# A nanobody against a helical surface of MntR

The surface this nanobody covers is built from helices, where charged side chains lie among small nonpolar patches. It belongs to the transcriptional regulator MntR from the PVC group of bacteria, and the sequence shown may be just one domain of that protein. All structures and binding effects described here are computed predictions, not measurements.

Target sequence: MGDLSASQEDYLEAILRIQQEKGTVHAKEIADRLQVTRPSVTGALQMLDGEGMVHYAPYDVVTLSQKGIKVAEDVVRRHEALREFFVRILDVPADEATRAACAMEHALSPDILKRLIGFLKQSRKEGA

Starting nanobody: QVQLVESGGGSVQAGGSLRLSCAASGYTFYFNIYAWFRQAPGKGDERVAVIIALSGSTNYADSVKGRFTISQDNAKNTVYLQMNSLKPEDTALYYCASIPIYYNDDDYDNWGQGTQVTVSS

The two are predicted to dock like this:
């Protein structure tokens, strides 16, 4: 897997989340969700399409490739693990936890994520 | 905490079809991996189908590939197992299970009570 920028990871995550919320993903929805301009979205999608991460079709329809889905799922994994840690372990309010997870998810190495997941699994067993 | 409730089990003749349902509640449906397991008398558990709710990605055991289909209805927070071309060997107690997507392993931590499927020859 090549090095994707934090911004590129944000795009892939947004596409996956919009797909599960609405079924069909259009560039306008990505722009609204990420709070960026339509030209910025178009540029990012063209680059991701060139890297084989998305298919950018006529009428602004966007789909993830298999490669794109795998990357997007990994970003969501990092986000949700951090969010569970902040909410369940640290008792952080949900909105603040989401913002913190968004800011931190791109810096989470595979090793740190593995350790975090291990901790979260163990704490669930002890909390039973 | 996810609560899972199975339904749709019953008796059917060989070659018939059944659709099992697994209703999920408790927290966000989309951030879980769901699986159907089965346990036949005197046999160990077999994971027959998996769906990643967020992406819709699926996987199947070789024993059911082409005959069983796992699917989801996001509006109802429900996972389905469509079982076609049923064989007596498919007779088992079928369980729905879930695990958060970020755990990404086979150690499912939430299980339904199961629903019996009986296929007579």
């Amino acid at each position: 897997m090549g090095d994707l920028s934090a911004s590129q990871e944000d795009y892939l995550e947004a596409i996956l989340r919009i797909q599960q919320e609405k079924g069909t993903v259009h560039a306008k929805e990505i722009a609204d969700r990420l709070q960026v301009t339509r030209p910025s979205v178009t540029g990012a999608l063209q680059m991701l399409d060139g890297e084989g991460m998305v298919h950018y079709a006529p009428y602004d329809v966007v789909t993830l490739s298999q490669k794109g889905i795998k990357v997007a799922e990994d970003v969501v994994r990092r986000h949700e693990a951090l969010r569970e840690f902040f909410v369940r372990i640290l008792d952080v309010p949900a909105d603040e936890a989401t913002r913190a997870a968004c800011a931190m998810e791109h810096a989470l190495s595979p090793d740190i994520l593995k350790r975090l997941i291990g901790f979260l699994k163990q704490s669930r067993k002890e909390g039973a | 905490q996810v609560q899972l409730v199975e339904s749709g089990g019953g008796s059917v003749q060989a070659g018939g079809s059944l659709r099992l349902s697994c209703a999920a509640s408790g927290y966000t449906f989309y951030f879980n991996i769901y699986a159907w397991f089965r346990q036949a008398p005197g046999k160990g558990d077999e994971r027959v189908a998996v769906i990643i709710a967020l992406s819709g990605s699926t996987n199947y055991a070789d024993s059911v590939k082409g005959r069983f289909t796992i699917s989801q209805d996001n509006a109802k927070n429900t996972v389905y197992l469509q079982m076609n071309s049923l064989k007596p060997e498919d007779t088992a107690l079928y369980y729905c299970a879930s695990i958060p997507i970020y755990y990404n392993d086979d150690d499912y931590d939430n299980w339904g009570q199961g629903t019996q499927v009986t296929v007579s020859s």

Numbering runs sequentially along each chain and follows no antibody scheme. All three binding loops, CDR1, CDR2 and CDR3, meet the target in the starting model. Each round makes replacements in the working design, meaning the best nanobody so far.

## Round 1: Ile52→Lys

What does a positive charge at this CDR2 position do?

Prediction: The variant ranks about level with the working design and is not kept. Binder Ile52 only grazes target Glu73, whereas lysine forms a salt bridge with it. The cost of desolvating the charges and ordering a flexible side chain may cancel the attraction.

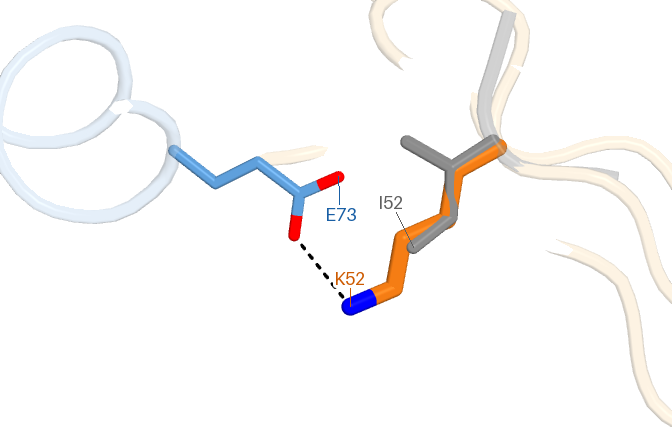
Ile52→Lys beside target Glu73, with the old side chain gray, the new one orange and the target blue. These views use one predicted model apiece and draw its polar contacts as dashes; a bond that most other predictions lack is treated as absent in the text.

## Round 2: Ile52→Val and Asp105→Asn

How does a shorter CDR2 side chain fare alongside an amide in place of a CDR3 acid?

Prediction: Affinity is expected to stay much the same, so the working design stands. Valine gives up the faint contact with target Glu73, and asparagine loses the salt bridge to target Lys121. Neither interaction appears essential here.

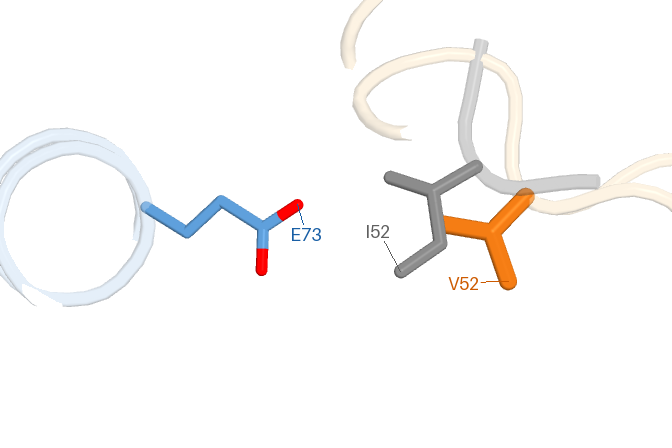
Ile52→Val with target Glu73.

## Round 3: Pro100→Leu and Tyr103→Lys

What follows from replacing these rings in CDR3?

Prediction: The pair is predicted to impair binding and is set aside. Binder Tyr103 lies against target Leu120, Lys121 and Arg124 and hydrogen-bonds to that arginine, which binder Pro100 brushes. The variant cannot be placed reliably, so its contacts are unknown. Lysine may be repelled by this basic patch, and losing proline may loosen the loop.

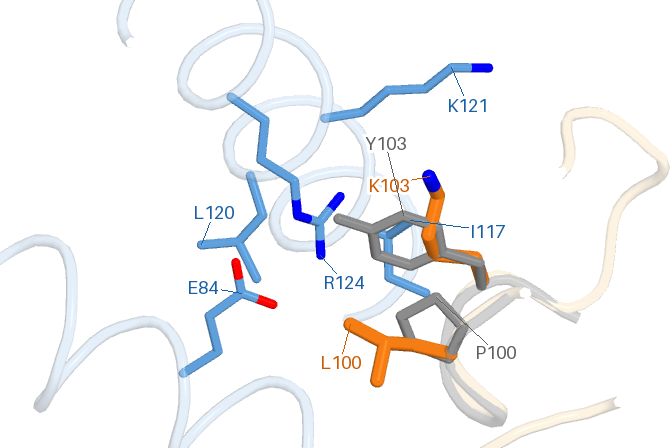
Tyr103→Lys and Pro100→Leu with target Glu84, Ile117, Leu120, Lys121 and Arg124.

## Round 4: Tyr30→Asp and Asp109→His

What happens when CDR1 gains an acid and CDR3 gives one up?

Prediction: This variant ranks lower, and the working design is unchanged. Binder Tyr30 rests on target Gln20, while binder Asp109 forms a salt bridge with target Arg124. No dependable pose emerges after the replacements. Losing either the aromatic surface or the charge pairing could account for the decline.

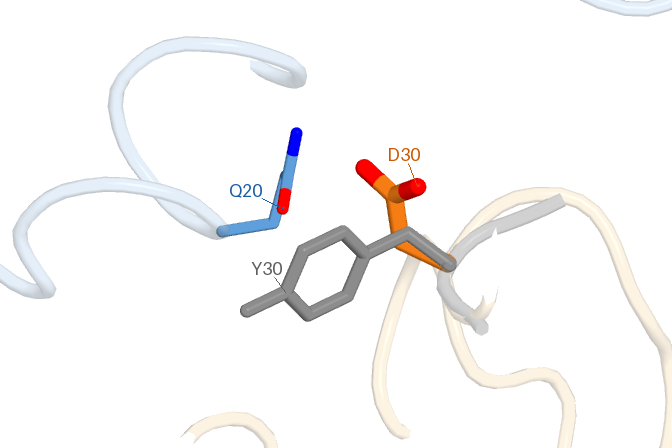
Tyr30→Asp near target Gln20, with the variant laid onto the earlier design's pose.

## Round 5: Tyr30→Arg and Ile101→Tyr

How do arginine in CDR1 and tyrosine in CDR3 affect the design?

Prediction: The ranking hardly moves, and neither replacement is kept. In the working design, binder Tyr30 meets target Gln20, and binder Ile101 lies against target Arg77 with a backbone hydrogen bond to it. The variant's placement is uncertain, so contacts cannot explain the tie.

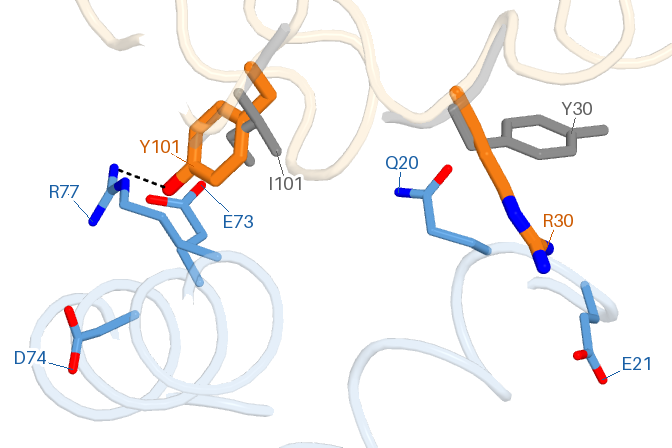
Ile101→Tyr and Tyr30→Arg with target Gln20, Glu21, Glu73, Asp74 and Arg77.

## Round 6: Leu54→Thr and Ile101→Tyr

What if the same tyrosine comes with a small polar residue in CDR2?

Prediction: Little change in binding is predicted, and the working design stays. Binder Leu54 sits against target Leu16, Gln20 and Val76, whereas threonine only skims target Gln20 and Glu73. Binder Tyr101 keeps just a light contact with target Arg77.

The pose also shifts: binder Ser55 loses its hydrogen bond and packing with target Glu73, while binder Tyr103 reaches target Glu84. The contacts leave it unclear why these losses cost so little.

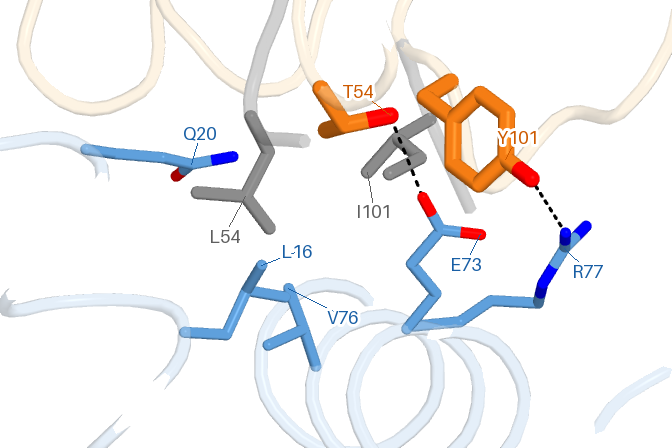
Leu54→Thr and Ile101→Tyr with target Leu16, Gln20, Glu73, Val76 and Arg77.

## Round 7: Leu54→Val

What does a shorter nonpolar side chain do at this CDR2 position?

Prediction: Valine is expected to enhance affinity greatly, and it enters the working design. It keeps leucine's contact with target Leu16 but lets go of target Gln20 and Val76. Elsewhere, binder Ser57 gains a hydrogen bond to target Glu73, binder Pro100 settles against target Arg124, and binder Ile101 meets target Val76.

Made alone, this replacement earns the credit. A compact side chain plausibly lets the neighboring loops seat more closely. Threonine has a similar shape, but its polarity or the accompanying Tyr101 may have masked that benefit in round 6.

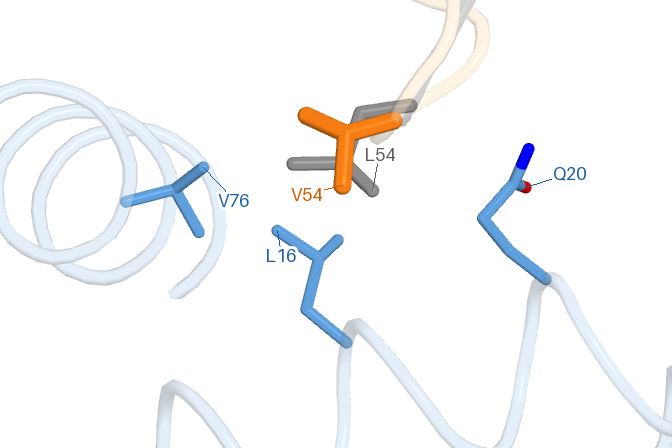
Leu54→Val with target Leu16, Gln20 and Val76.

## Round 8: Ser57→Thr

Does an extra methyl group beside this CDR2 hydroxyl matter?

Prediction: The two designs rank about equally, so serine remains. Both side chains hydrogen-bond to target Glu73, which suggests that the hydroxyl does the work and the methyl adds little.

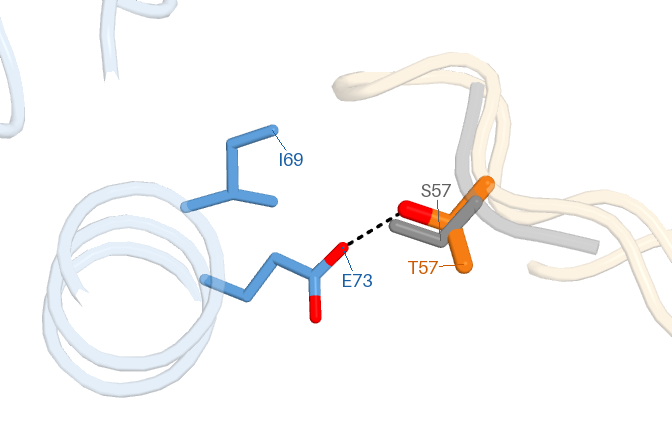
Ser57→Thr with target Ile69 and Glu73.

## Round 9: Ser55→Ile and Tyr103→Phe

What is the effect of removing a hydroxyl from both CDR2 and CDR3?

Prediction: Together they are predicted to diminish binding sharply and are dropped. Binder Ser55 touches and hydrogen-bonds to target Glu73. Binder Tyr103 lies along target Lys121 and Arg124, hydrogen-bonding to the latter. Neither new side chain can make such bonds, and isoleucine adds bulk beside an acid. The variant has no trustworthy pose, however, and either replacement could be responsible.

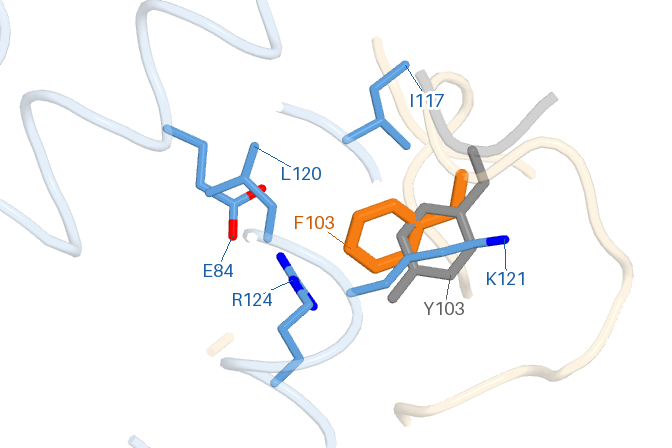
Tyr103→Phe with target Glu84, Ile117, Leu120, Lys121 and Arg124.

## Round 10: Phe31→Arg and Tyr102→Phe

How does a new charge in CDR1 combine with a less polar ring in CDR3?

Prediction: The combination is predicted to improve binding, and both replacements are carried forward. Binder Phe31 contacts target Arg17, Val76 and Glu80. Arginine instead forms a salt bridge with target Glu80 and lies against both it and target Arg83, despite the latter's like charge.

Binder Phe102 loses tyrosine's hydrogen bond to target Glu84 but stays nestled among target Arg77, Glu80, Ala81, Glu84, Ile117 and Leu120. Binder Ser55 now touches target Leu16, and binder Tyr103 gains target Ile117 while losing its hydrogen bond to target Arg124. The salt bridge may drive the gain, but neither replacement is tested alone.

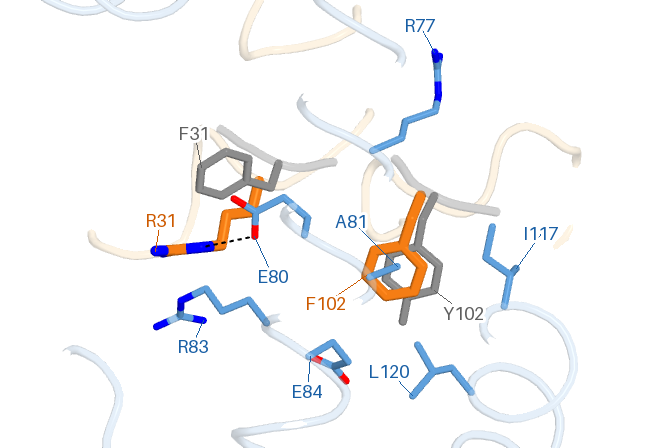
Tyr102→Phe and Phe31→Arg with target Arg77, Glu80, Ala81, Arg83, Glu84, Ile117 and Leu120.

## Round 11: Val54→Asp and Asp109→Gln

What comes of adding an acid to CDR2 while neutralizing one in CDR3?

Prediction: The variant ranks far lower and is discarded. Binder Val54 rests on target Leu16, and binder Asp109 pairs with target Arg124. With no reliable new pose, the reasons are inferred: a carboxylate is a poor partner for leucine, and glutamine cannot form a salt bridge.

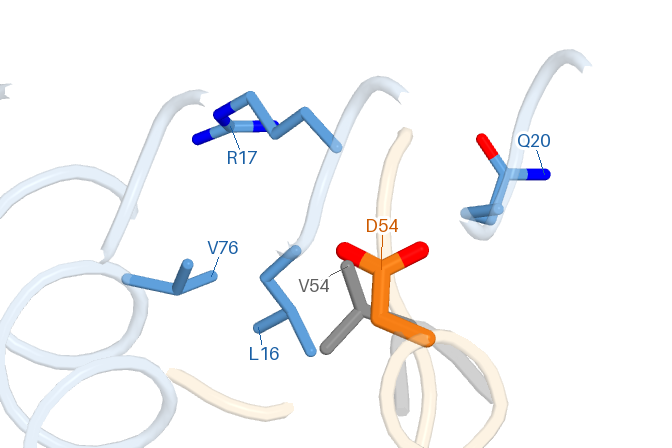
Val54→Asp with target Leu16, Arg17, Gln20 and Val76, the variant laid onto the earlier design's pose.

## Round 12: Ile52→Met and Asp107→Pro

How do methionine in CDR2 and proline in CDR3 fare?

Prediction: They are expected to reduce affinity and are not adopted. Methionine contacts target Glu73, as isoleucine does in the working design, while proline loses aspartate's slight contact with target Lys121. Binder Asp106 gains a salt bridge to that lysine and binder Val54 reaches target Val76, but binder Ile101 loses its backbone hydrogen bond to target Arg77. That loss may outweigh the gains.

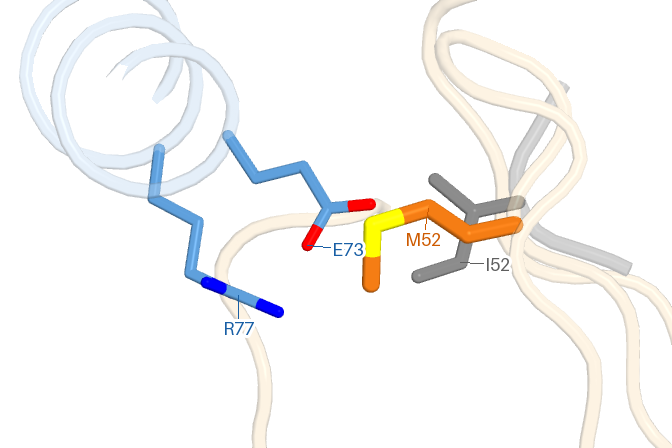
Ile52→Met with target Glu73 and Arg77.

## Round 13: Tyr27→Gln and Ile33→Thr

What do smaller, more polar residues at these CDR1 positions do?

Prediction: The pair is predicted to boost binding, and both join the working design. Neither position makes a lasting contact with the target before or after, so contacts do not explain the result. An indirect effect on the shape of CDR1 is possible.

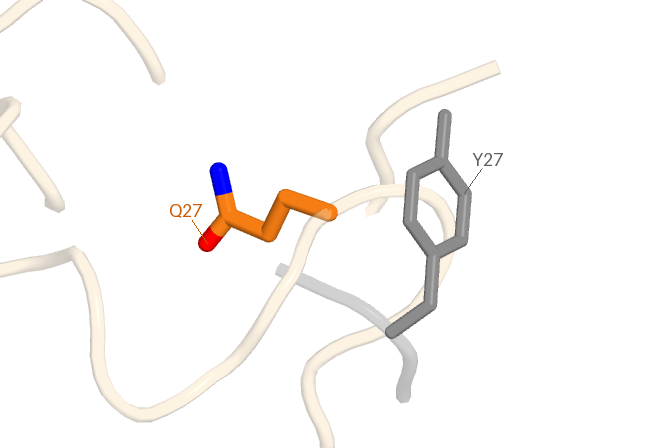
Tyr27→Gln, with the old binder laid onto the new pose and no target residue close enough to draw.

## Round 14: Arg31→Asp and Ser57→Lys

What happens when a CDR1 charge is reversed and CDR2 gains a lysine?

Prediction: This is expected to reduce affinity severely, so the working design stands. Binder Arg31 pairs with target Glu80, whereas aspartate puts a like charge beside that acid and bridges to target Arg17. Binder Lys57 exchanges serine's hydrogen bond to target Glu73 for a salt bridge. Binder Tyr30 and Val54 also gain hydrogen bonds to target Gln20. Repulsion at target Glu80 may override these additions, though the lysine could share the blame.

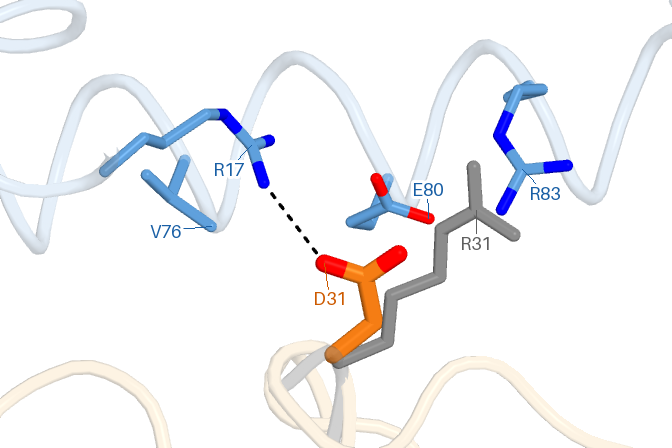
Arg31→Asp with target Arg17, Val76, Glu80 and Arg83.

## Round 15: Tyr30→Asp and Arg31→Met

How does CDR1 respond to an acid next to a methionine?

Prediction: These replacements are predicted to impair binding heavily and are left behind. Binder Tyr30 lies against target Arg17 and Gln20 and hydrogen-bonds to the arginine, but aspartate holds no stable contact. Methionine touches target Val76 and Glu80 without the salt bridge of binder Arg31. New contacts, from binder Ile52 to target Glu73 and from the backbone of binder Ala53 to target Gln20, apparently fail to compensate.

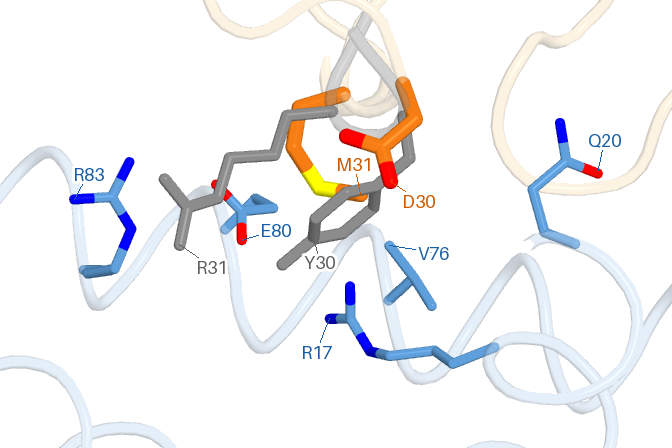
Arg31→Met and Tyr30→Asp with target Arg17, Gln20, Val76, Glu80 and Arg83.

## Round 16: Ile52→Tyr

What does an aromatic ring do at this CDR2 position?

Prediction: Tyrosine ranks far lower, and isoleucine stays. Binder Ile52 lightly contacts target Glu73 and Arg77, while tyrosine grazes only the glutamate. Binder Val54 gains target Val76, but binder Ile101 loses its packing against target Arg77. Since lysine and valine are tolerated in earlier rounds, the rigid ring may be too bulky, disturbing CDR3.

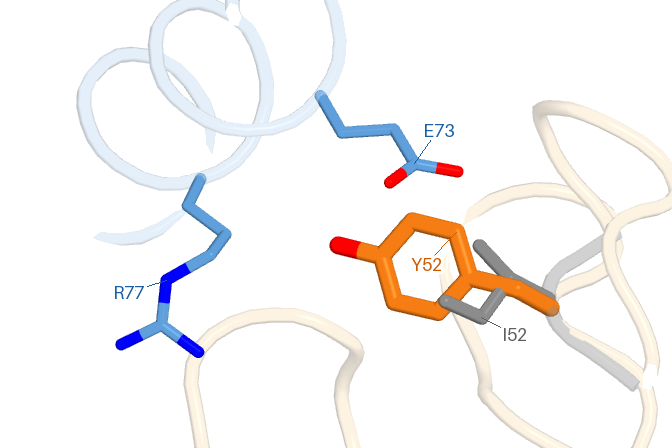
Ile52→Tyr with target Glu73 and Arg77.

## The resulting design

The best design overall comes from round 13 and carries Tyr27→Gln, Phe31→Arg, Ile33→Thr, Leu54→Val and Tyr102→Phe. It ranks far higher than the starting nanobody, and its interface is modelled with confidence.

Final nanobody: QVQLVESGGGSVQAGGSLRLSCAASGQTFYRNTYAWFRQAPGKGDERVAVIIAVSGSTNYADSVKGRFTISQDNAKNTVYLQMNSLKPEDTALYYCASIPIFYNDDDYDNWGQGTQVTVSS

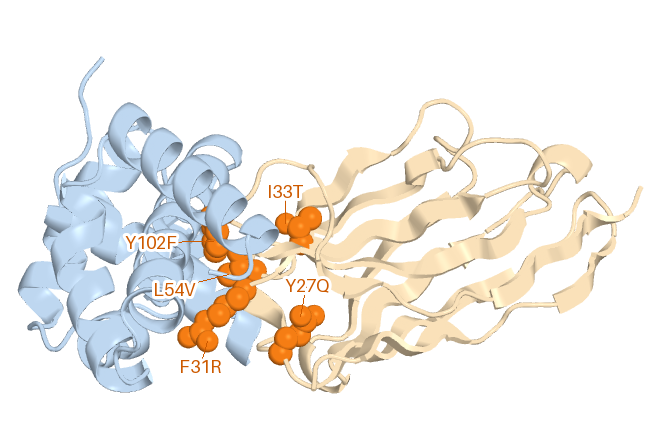
The whole final complex, with the target pale blue, the binder pale orange and the side chains that differ from the start as orange spheres.

## What this target wants from a binder

In CDR2, the predictions favor a compact nonpolar residue at position 54, facing target Leu16. Valine there is the only gain traced to a single replacement. Small hydroxyl side chains at binder positions 55 and 57 suit target Glu73.

In CDR1, they favor Tyr30 against target Arg17 and Gln20, and Arg31 opposite target Glu80. Binder Gln27 and Thr33 help as a pair without steady target contact.

In CDR3, the favored design sets Ile101 on target Val76, Arg77 and Glu80, with a backbone hydrogen bond to the arginine. The rings of binder Phe102 and Tyr103 cover the patch around target Ile117, while binder Asp106 and Asp109 pair with target Lys121 and Arg124, respectively.

The predictions argue against tyrosine at binder position 52. Less firmly, because the evidence comes from paired replacements, they disfavor acids at binder positions 30, 31 and 54, and the loss of binder Ser55, Tyr103 or Asp109. An added salt bridge does not by itself raise the ranking, so each replacement is best judged by how the whole modelled interface responds.